The target was a DUF7660 domain-containing protein: MADLELWDEVDKSGAASSVQLSLFLDSVQDLPSFVRFIDALHKDREDADRKEAARSAGSHSSWNGWENGSIADFLEAAVAWATTWTDDSRRGDPAHLVDENPWKAAARIIYAGKYYE

The starting design was a 92-residue minibinder: SKKESAEQKAALQDLSADAIARLKKLVDEAKEIKKSNKSKKEKRALIRKVRKQMKPIIREAYANNGKDDVSDAKLNKTVEFVYLLIKFRAIQ

Backbone model:
Amino acid sequence: MADLELWDEVDKSGAASSVQLSLFLDSVQDLPSFVRFIDALHKDREDADRKEAARSAGSHSSWNGWENGSIADFLEAAVAWATTWTDDSRRGDPAHLVDENPWKAAARIIYAGKYYE
Amino acid sequence: SKKESAEQKAALQDLSADAIARLKKLVDEAKEIKKSNKSKKEKRALIRKVRKQMKPIIREAYANNGKDDVSDAKLNKTVEFVYLLIKFRAIQ
Repeated sequence: MADLELWDEVDKSGAASSVQLSLFLDSVQDLPSFVRFIDALHKDREDADRKEAARSAGSHSSWNGWENGSIADFLEAAVAWATTWTDDSRRGDPAHLVDENPWKAAARIIYAGKYYE
Repeated sequence: SKKESAEQKAALQDLSADAIARLKKLVDEAKEIKKSNKSKKEKRALIRKVRKQMKPIIREAYANNGKDDVSDAKLNKTVEFVYLLIKFRAIQ
């Protein structure tokens, strides 16, 4: 019973975080808006850490949709996402980002570090 | 923004009930892999392989709605969006 309530709240936190961060990501077009997105991502992680600490259940949950907890896992996920979607043989060319503003493309790669599993 | 959100909502409208059921099954497979006792590296490889199977299903949905020339970039963004919606149970 308590585990089902926790799971439902964790899923809701992922959906809410996704909506909020999408608004910041959508607005990225230059250095200042990129930095604002990074700051939003940082605050989102702090909030996830607070939720995990408050639950003290000894299990780790994907609060706010964070799937990658270590810096190494985060960086690996960002690279994997950036290179996963190419359909051509040019060795991980991130073709799915070619039409993006470079600041927004960078923001999408960093964002994938959070959620890409 | 409104444009990206509207495009994402339109993509959901192109998914038949059968396509949604097939996509949900793939996301469920990814969740089961996550719960397994495999190494973290193994889980990531397997989950990403499962997620790649969503791409042809979504391409088929676009084609069934007369959108045969959707770019790879748009297709990949739709796959990512649909995965997260299903994972967080944002679609019925």

All structures and shifts in binding described here were computed, and none was checked by measurement.

## Round 1: K87H+R89I

Binder K87 formed salt bridges with target E67 and E117, as did binder R89 with target D8 and D11. By the model's reckoning, K87H+R89I gave a weaker binder than the start, which remained the baseline. The variant could not be placed reliably. Removing two positive charges from acidic surroundings was the likely cost.

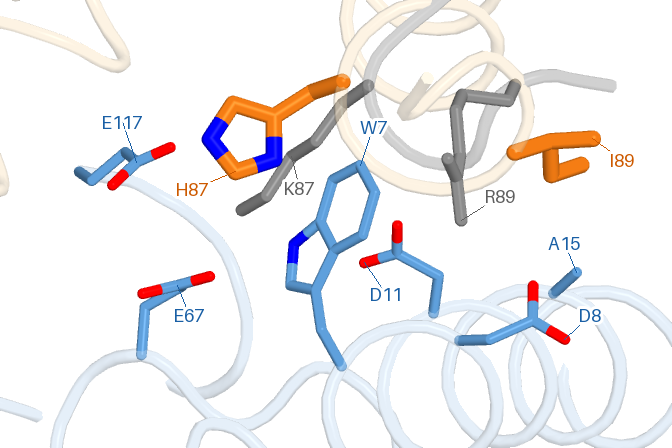
K87H+R89I overlaid on the starting pose near target D8, D11, E67 and E117, with old side chains gray, new ones orange and target residues blue. Throughout, dashed lines are the polar contacts of just the one model drawn; the discussion ignores those that don't recur across predictions.

## Round 2: R48L+K77L

Binder R48 lay against target Y116, and binder K77 sat near the like-charged target R108. With R48L+K77L, the binder was predicted to bind far more tightly, and this became the baseline. The pose shifted, setting L48 against target T84 and L77 against target W81 and R108. Relieved repulsion and added nonpolar contact probably helped, though neither change was tested alone.

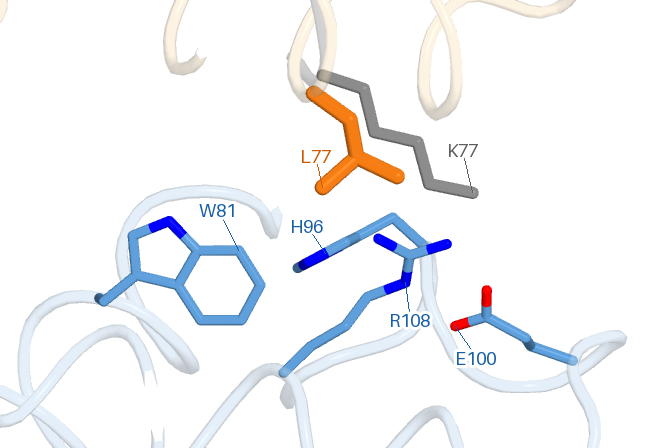
K77L among target W81, H96, E100 and R108.

## Round 3: S1K

Binder S1 now had no persistent partner. With S1K, the binder was expected to bind much as before, and the baseline stood. The lysine found no partner either, perhaps because the chain end was mobile.

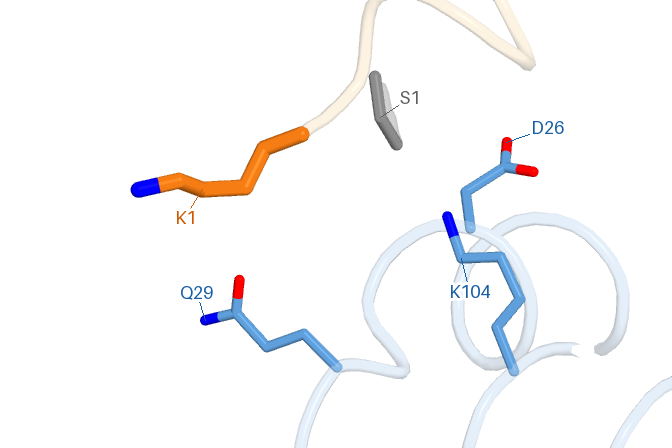
S1K with target D26, Q29 and K104.

## Round 4: E4L+N76D

Binder E4 made no lasting contact, while N76 rested on target W85. The model rated E4L+N76D about as good a binder as the baseline, so the pair was dropped. L4 grazed target V19 and D76 hydrogen-bonded to target T86, gains possibly offset by a lost salt bridge between binder K40 and target E76.

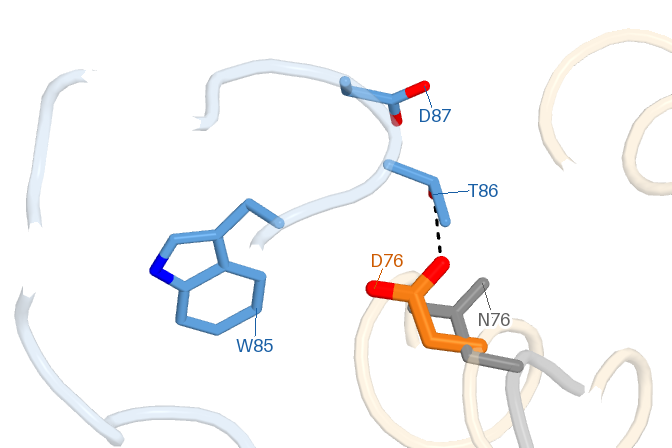
N76D beside target W85, T86 and D87.

## Round 5: R51K

Binder R51 leaned on target Y116. With R51K, the modelled binder appeared to bind more tightly, and the change was kept. K51 lay against target W85 instead, and binder E7 gained a salt bridge with target K104, although some other contacts lapsed. Since the charge was conserved, the slimmer side chain may simply have fitted better.

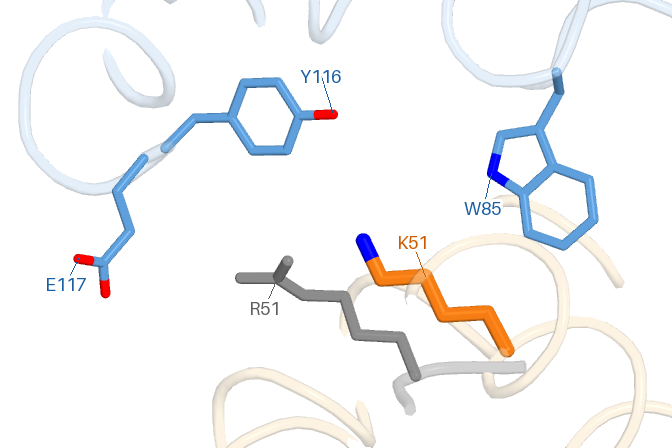
R51K with target W85, Y116 and E117.

## Round 6: K40R+K55R

Binder K40 only brushed target E76 and E117, and binder K55 had no regular partner. With K40R+K55R, predicted binding stayed about level, and the baseline was retained. R40 formed a salt bridge with target E76 and hydrogen bonds to target N68 and the backbone of Y116 and E117, while R55 met target W85. These polar bonds may only have repaid the cost of shedding water.

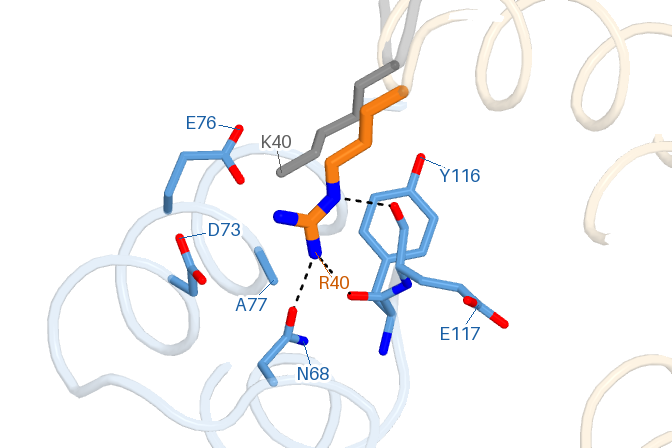
K40R near target N68, E76, Y116 and E117.

## Round 7: E4L

Binder E4 lightly touched target L23. By the model's reckoning, the E4L variant matched the baseline, and it was set aside. Binder Q8 gained a hydrogen bond to target S22, but L4 held no stable contact, suggesting that it buried little surface.

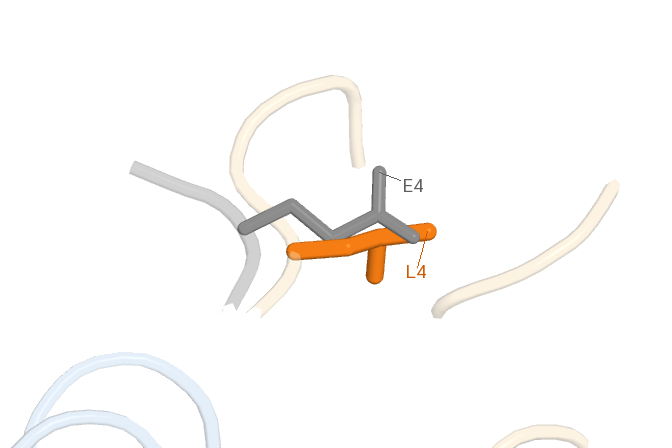
E4L, with no target residue close enough to draw.

## Round 8: E4L+A90L

Binder E4 still skimmed target L23, while A90, in the binder's closing loop, had no steady partner. With E4L+A90L, the binder was predicted to bind more tightly, and both changes entered the baseline. L90 settled against target V19, whereas L4 only grazed target V19 and L23. Because E4L alone had been neutral, the gain probably came from L90 reaching a nonpolar patch that alanine could not.

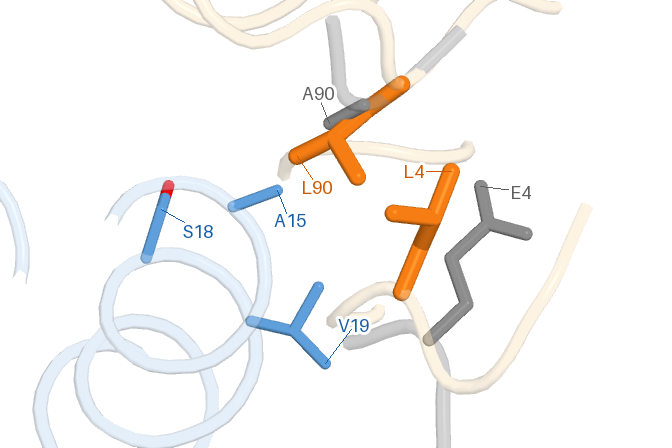
E4L+A90L with target A15, S18 and V19.

## Round 9: N76D

Binder N76 lay against target W85 and H96. With N76D, the binder was expected to bind about as avidly as before, and asparagine stayed. D76 touched target W85 and T86, so a side chain of similar size seemed to serve whether charged or not.

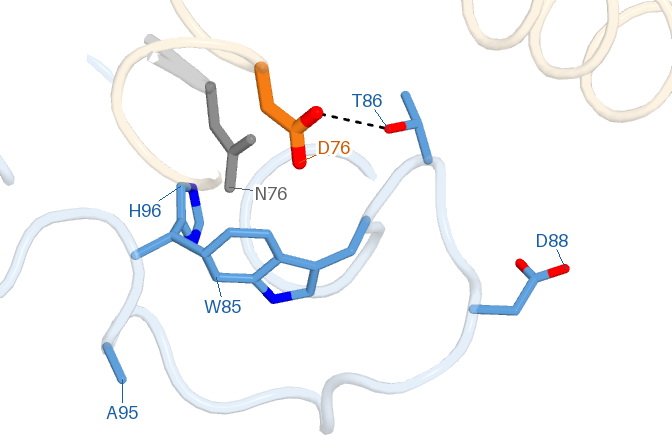
N76D among target W85, T86 and H96.

## Round 10: R44K+D72S

R44, in binder helix 3, formed a salt bridge with target E76, lay against target Y116 and E117, and hydrogen-bonded to the latter's backbone. Binder D72 had no consistent contact. The model judged R44K+D72S a far weaker binder, and the baseline held. K44 kept the packing but lost both polar links, while S72 just reached target D88. The likely cause, though not isolated, was the loss of arginine's guanidinium group, which can engage several acceptors at once.

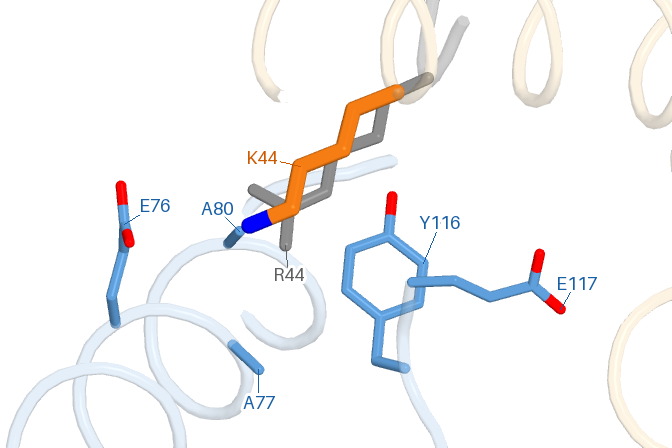
R44K with target E76, Y116 and E117.

## Round 11: A73S

Binder A73 sat against target H96. With A73S, the modelled binder appeared to bind just as tightly, and alanine was retained. S73 hydrogen-bonded to the backbone of target A95 and H96, probably an even trade for bonds to water.

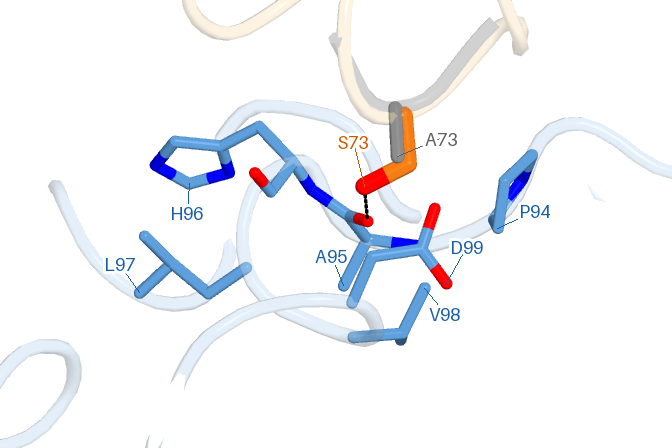
A73S beside target A95, H96 and L97.

## Round 12: K52H+K87R

Binder K52 rested on target W85, and binder K87 paired with target E117. With K52H+K87R, computed binding was much as before, and neither change was kept. H52 still met target W85, while R87 bridged target E67 and E117 and hydrogen-bonded to the backbone of target Y115. Both replacements seemed largely to fill the old roles.

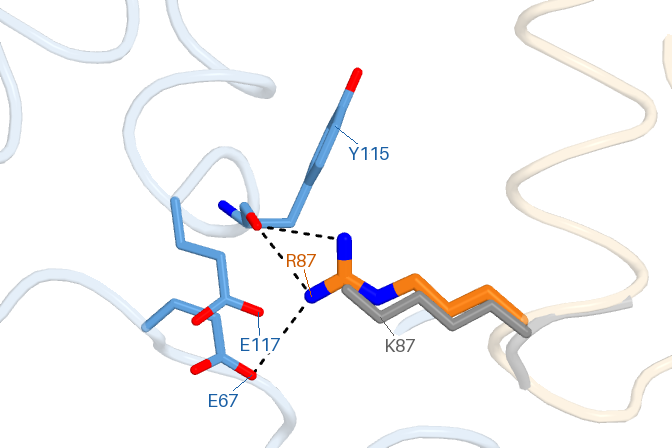
K87R with target E67, Y115 and E117.

## Round 13: K87R

Binder K87, the salt-bridge partner of target E117, was next changed alone. By the model's reckoning, K87R was as good a binder as the baseline, which stood. Arginine again added links to target E67 and Y115, suggesting that a positive charge here was already sufficient.

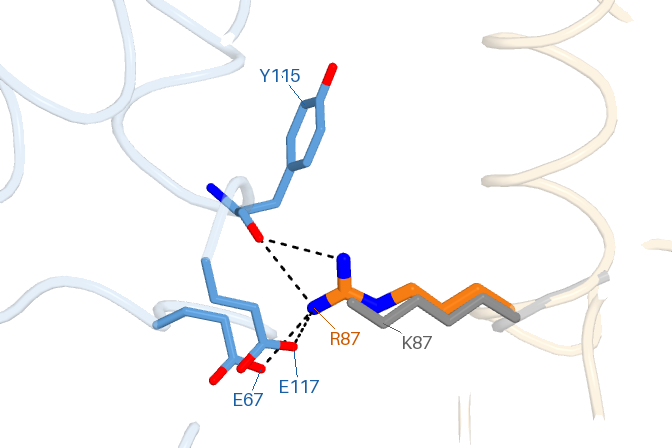
K87R near target E67, Y115 and E117.

## Round 14: D72Y+L77E

Binder D72 lacked a firm partner, whereas L77 lay against target E100 and R108. With D72Y+L77E, the binder was predicted to bind far less tightly, and the pair was discarded. Y72 stayed unengaged, but E77 brought a negative charge close to target E100. That repulsion and the lost leucine packing were the likelier causes, although the changes were not separated.

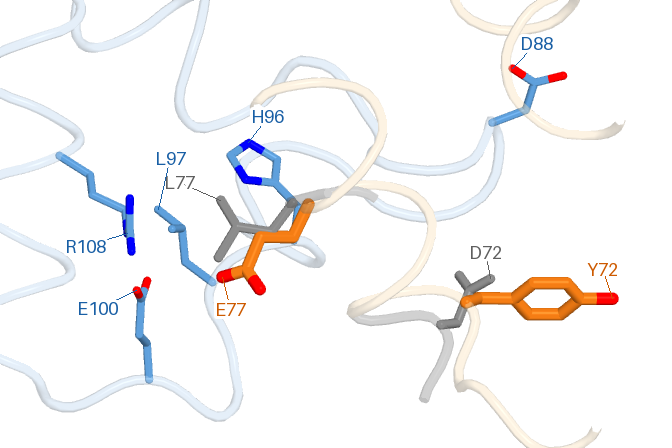
D72Y+L77E with target D88, H96, E100 and R108.

## Round 15: K34N+R89S

Binder K34 and R89 formed salt bridges with target E117 and D11, respectively. With K34N+R89S, the binder was expected to bind just as before, and the baseline remained. N34 hydrogen-bonded to target E117, while S89 lost regular contact. Both bridges seemed dispensable, hinting that K87H had been the costlier change in round 1, albeit on a different baseline.

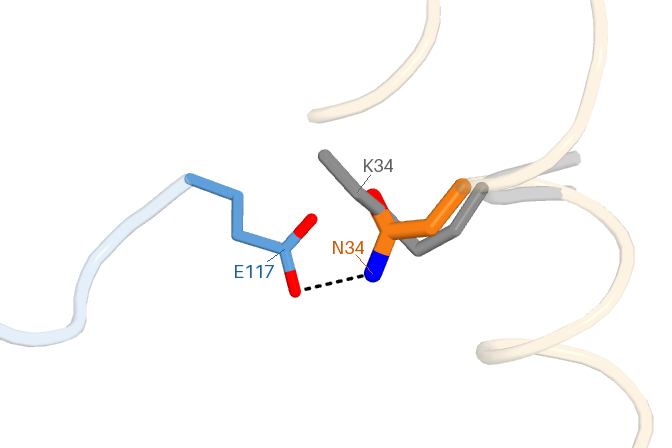
K34N beside target E117.

## Round 16: E7H+E80Y

Binder E7 formed salt bridges with target K104 and R108, despite lying near target D26 and E100. Binder E80 hydrogen-bonded to target W81 and W85. The model rated E7H+E80Y a far weaker binder, leaving the baseline in place. H7 hydrogen-bonded to target D26 but lacked both bridges. Y80 lay against target W81, W85 and Y116, keeping only the hydrogen bond to W85. Lost charge pairing, tyrosine's bulk or both could have been responsible.

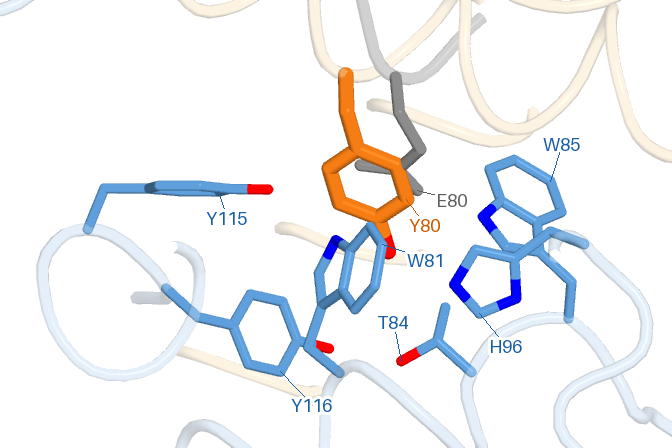
E80Y among target W81, W85 and Y116.

## Round 17: F81I

F81, in binder helix 4, pressed against target R108. With F81I, the modelled binder appeared to bind more tightly, and the variant became the baseline. I81 scarcely reached target R108, and binder E7 gained a backbone hydrogen bond to target D26. These contacts did not clearly explain the improvement.

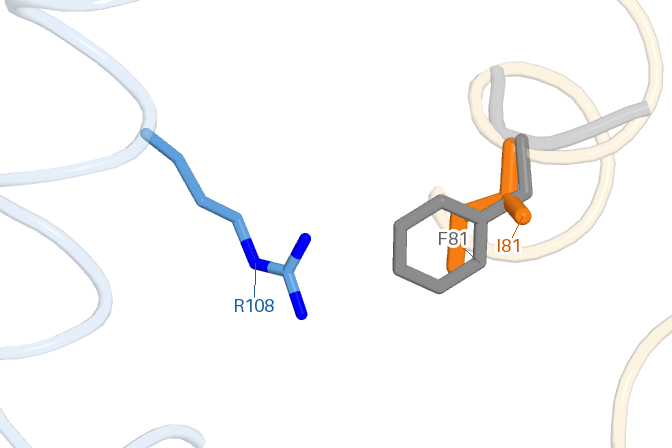
F81I beside target R108.

## Round 18: N76F

Binder N76 still touched target W85 and H96. With N76F, predicted binding was about the same, and the change was not kept. F76 spread across target W85, D88, A95 and H96, but binder R44 lost its hydrogen bond to the backbone of target E117, possibly cancelling any benefit.

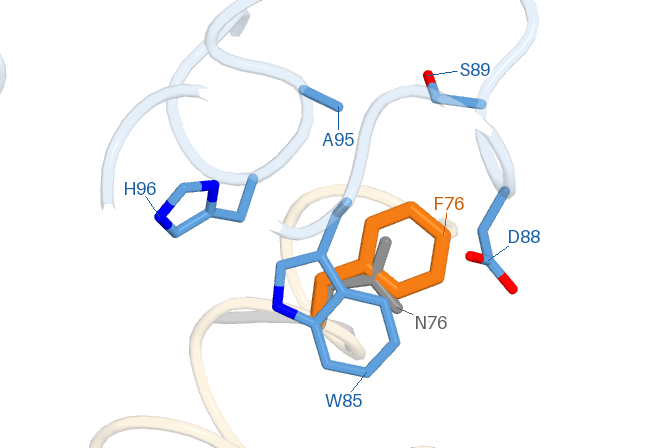
N76F with target W85, D88, A95 and H96.

## What the predictions favored

The best design carried E4L+R48L+R51K+L77's parent change K77L+F81I+A90L and was predicted to bind far better than the start, with a confidently modelled interface.

Its sequence was: SKKLSAEQKAALQDLSADAIARLKKLVDEAKEIKKSNKSKKEKRALILKVKKQMKPIIREAYANNGKDDVSDAKLNLTVEIVYLLIKFRLIQ

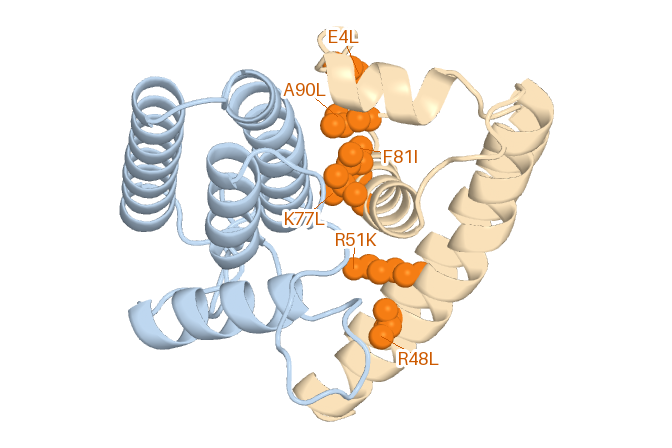
The final complex, with the target pale blue, the binder pale orange and side chains that differ from the start as orange spheres.

The predictions favored an interface carried mainly by binder helices 3 and 4. The target's acidic patch appeared to want arginine at binder position 44, facing target E76 and E117, and either lysine or arginine at binder position 87. Around target W81, T84 and W85, the preferred binder offered nonpolar L48, lysine rather than arginine at 51, and hydrogen-bonding E80. Leucine suited binder position 77, between the opposite charges of target E100 and R108, and position 90, against target V19. Isoleucine was preferred to phenylalanine at binder position 81, and binder E7 supplied a countercharge for target R108.

The predictions argued against either charge at binder position 77, shortening R44, replacing E7 and E80 together, or removing the charges at both 87 and 89, though each warning rested on paired changes. Extra contacts at binder positions 40, 55, 73 and 76 brought no predicted gain.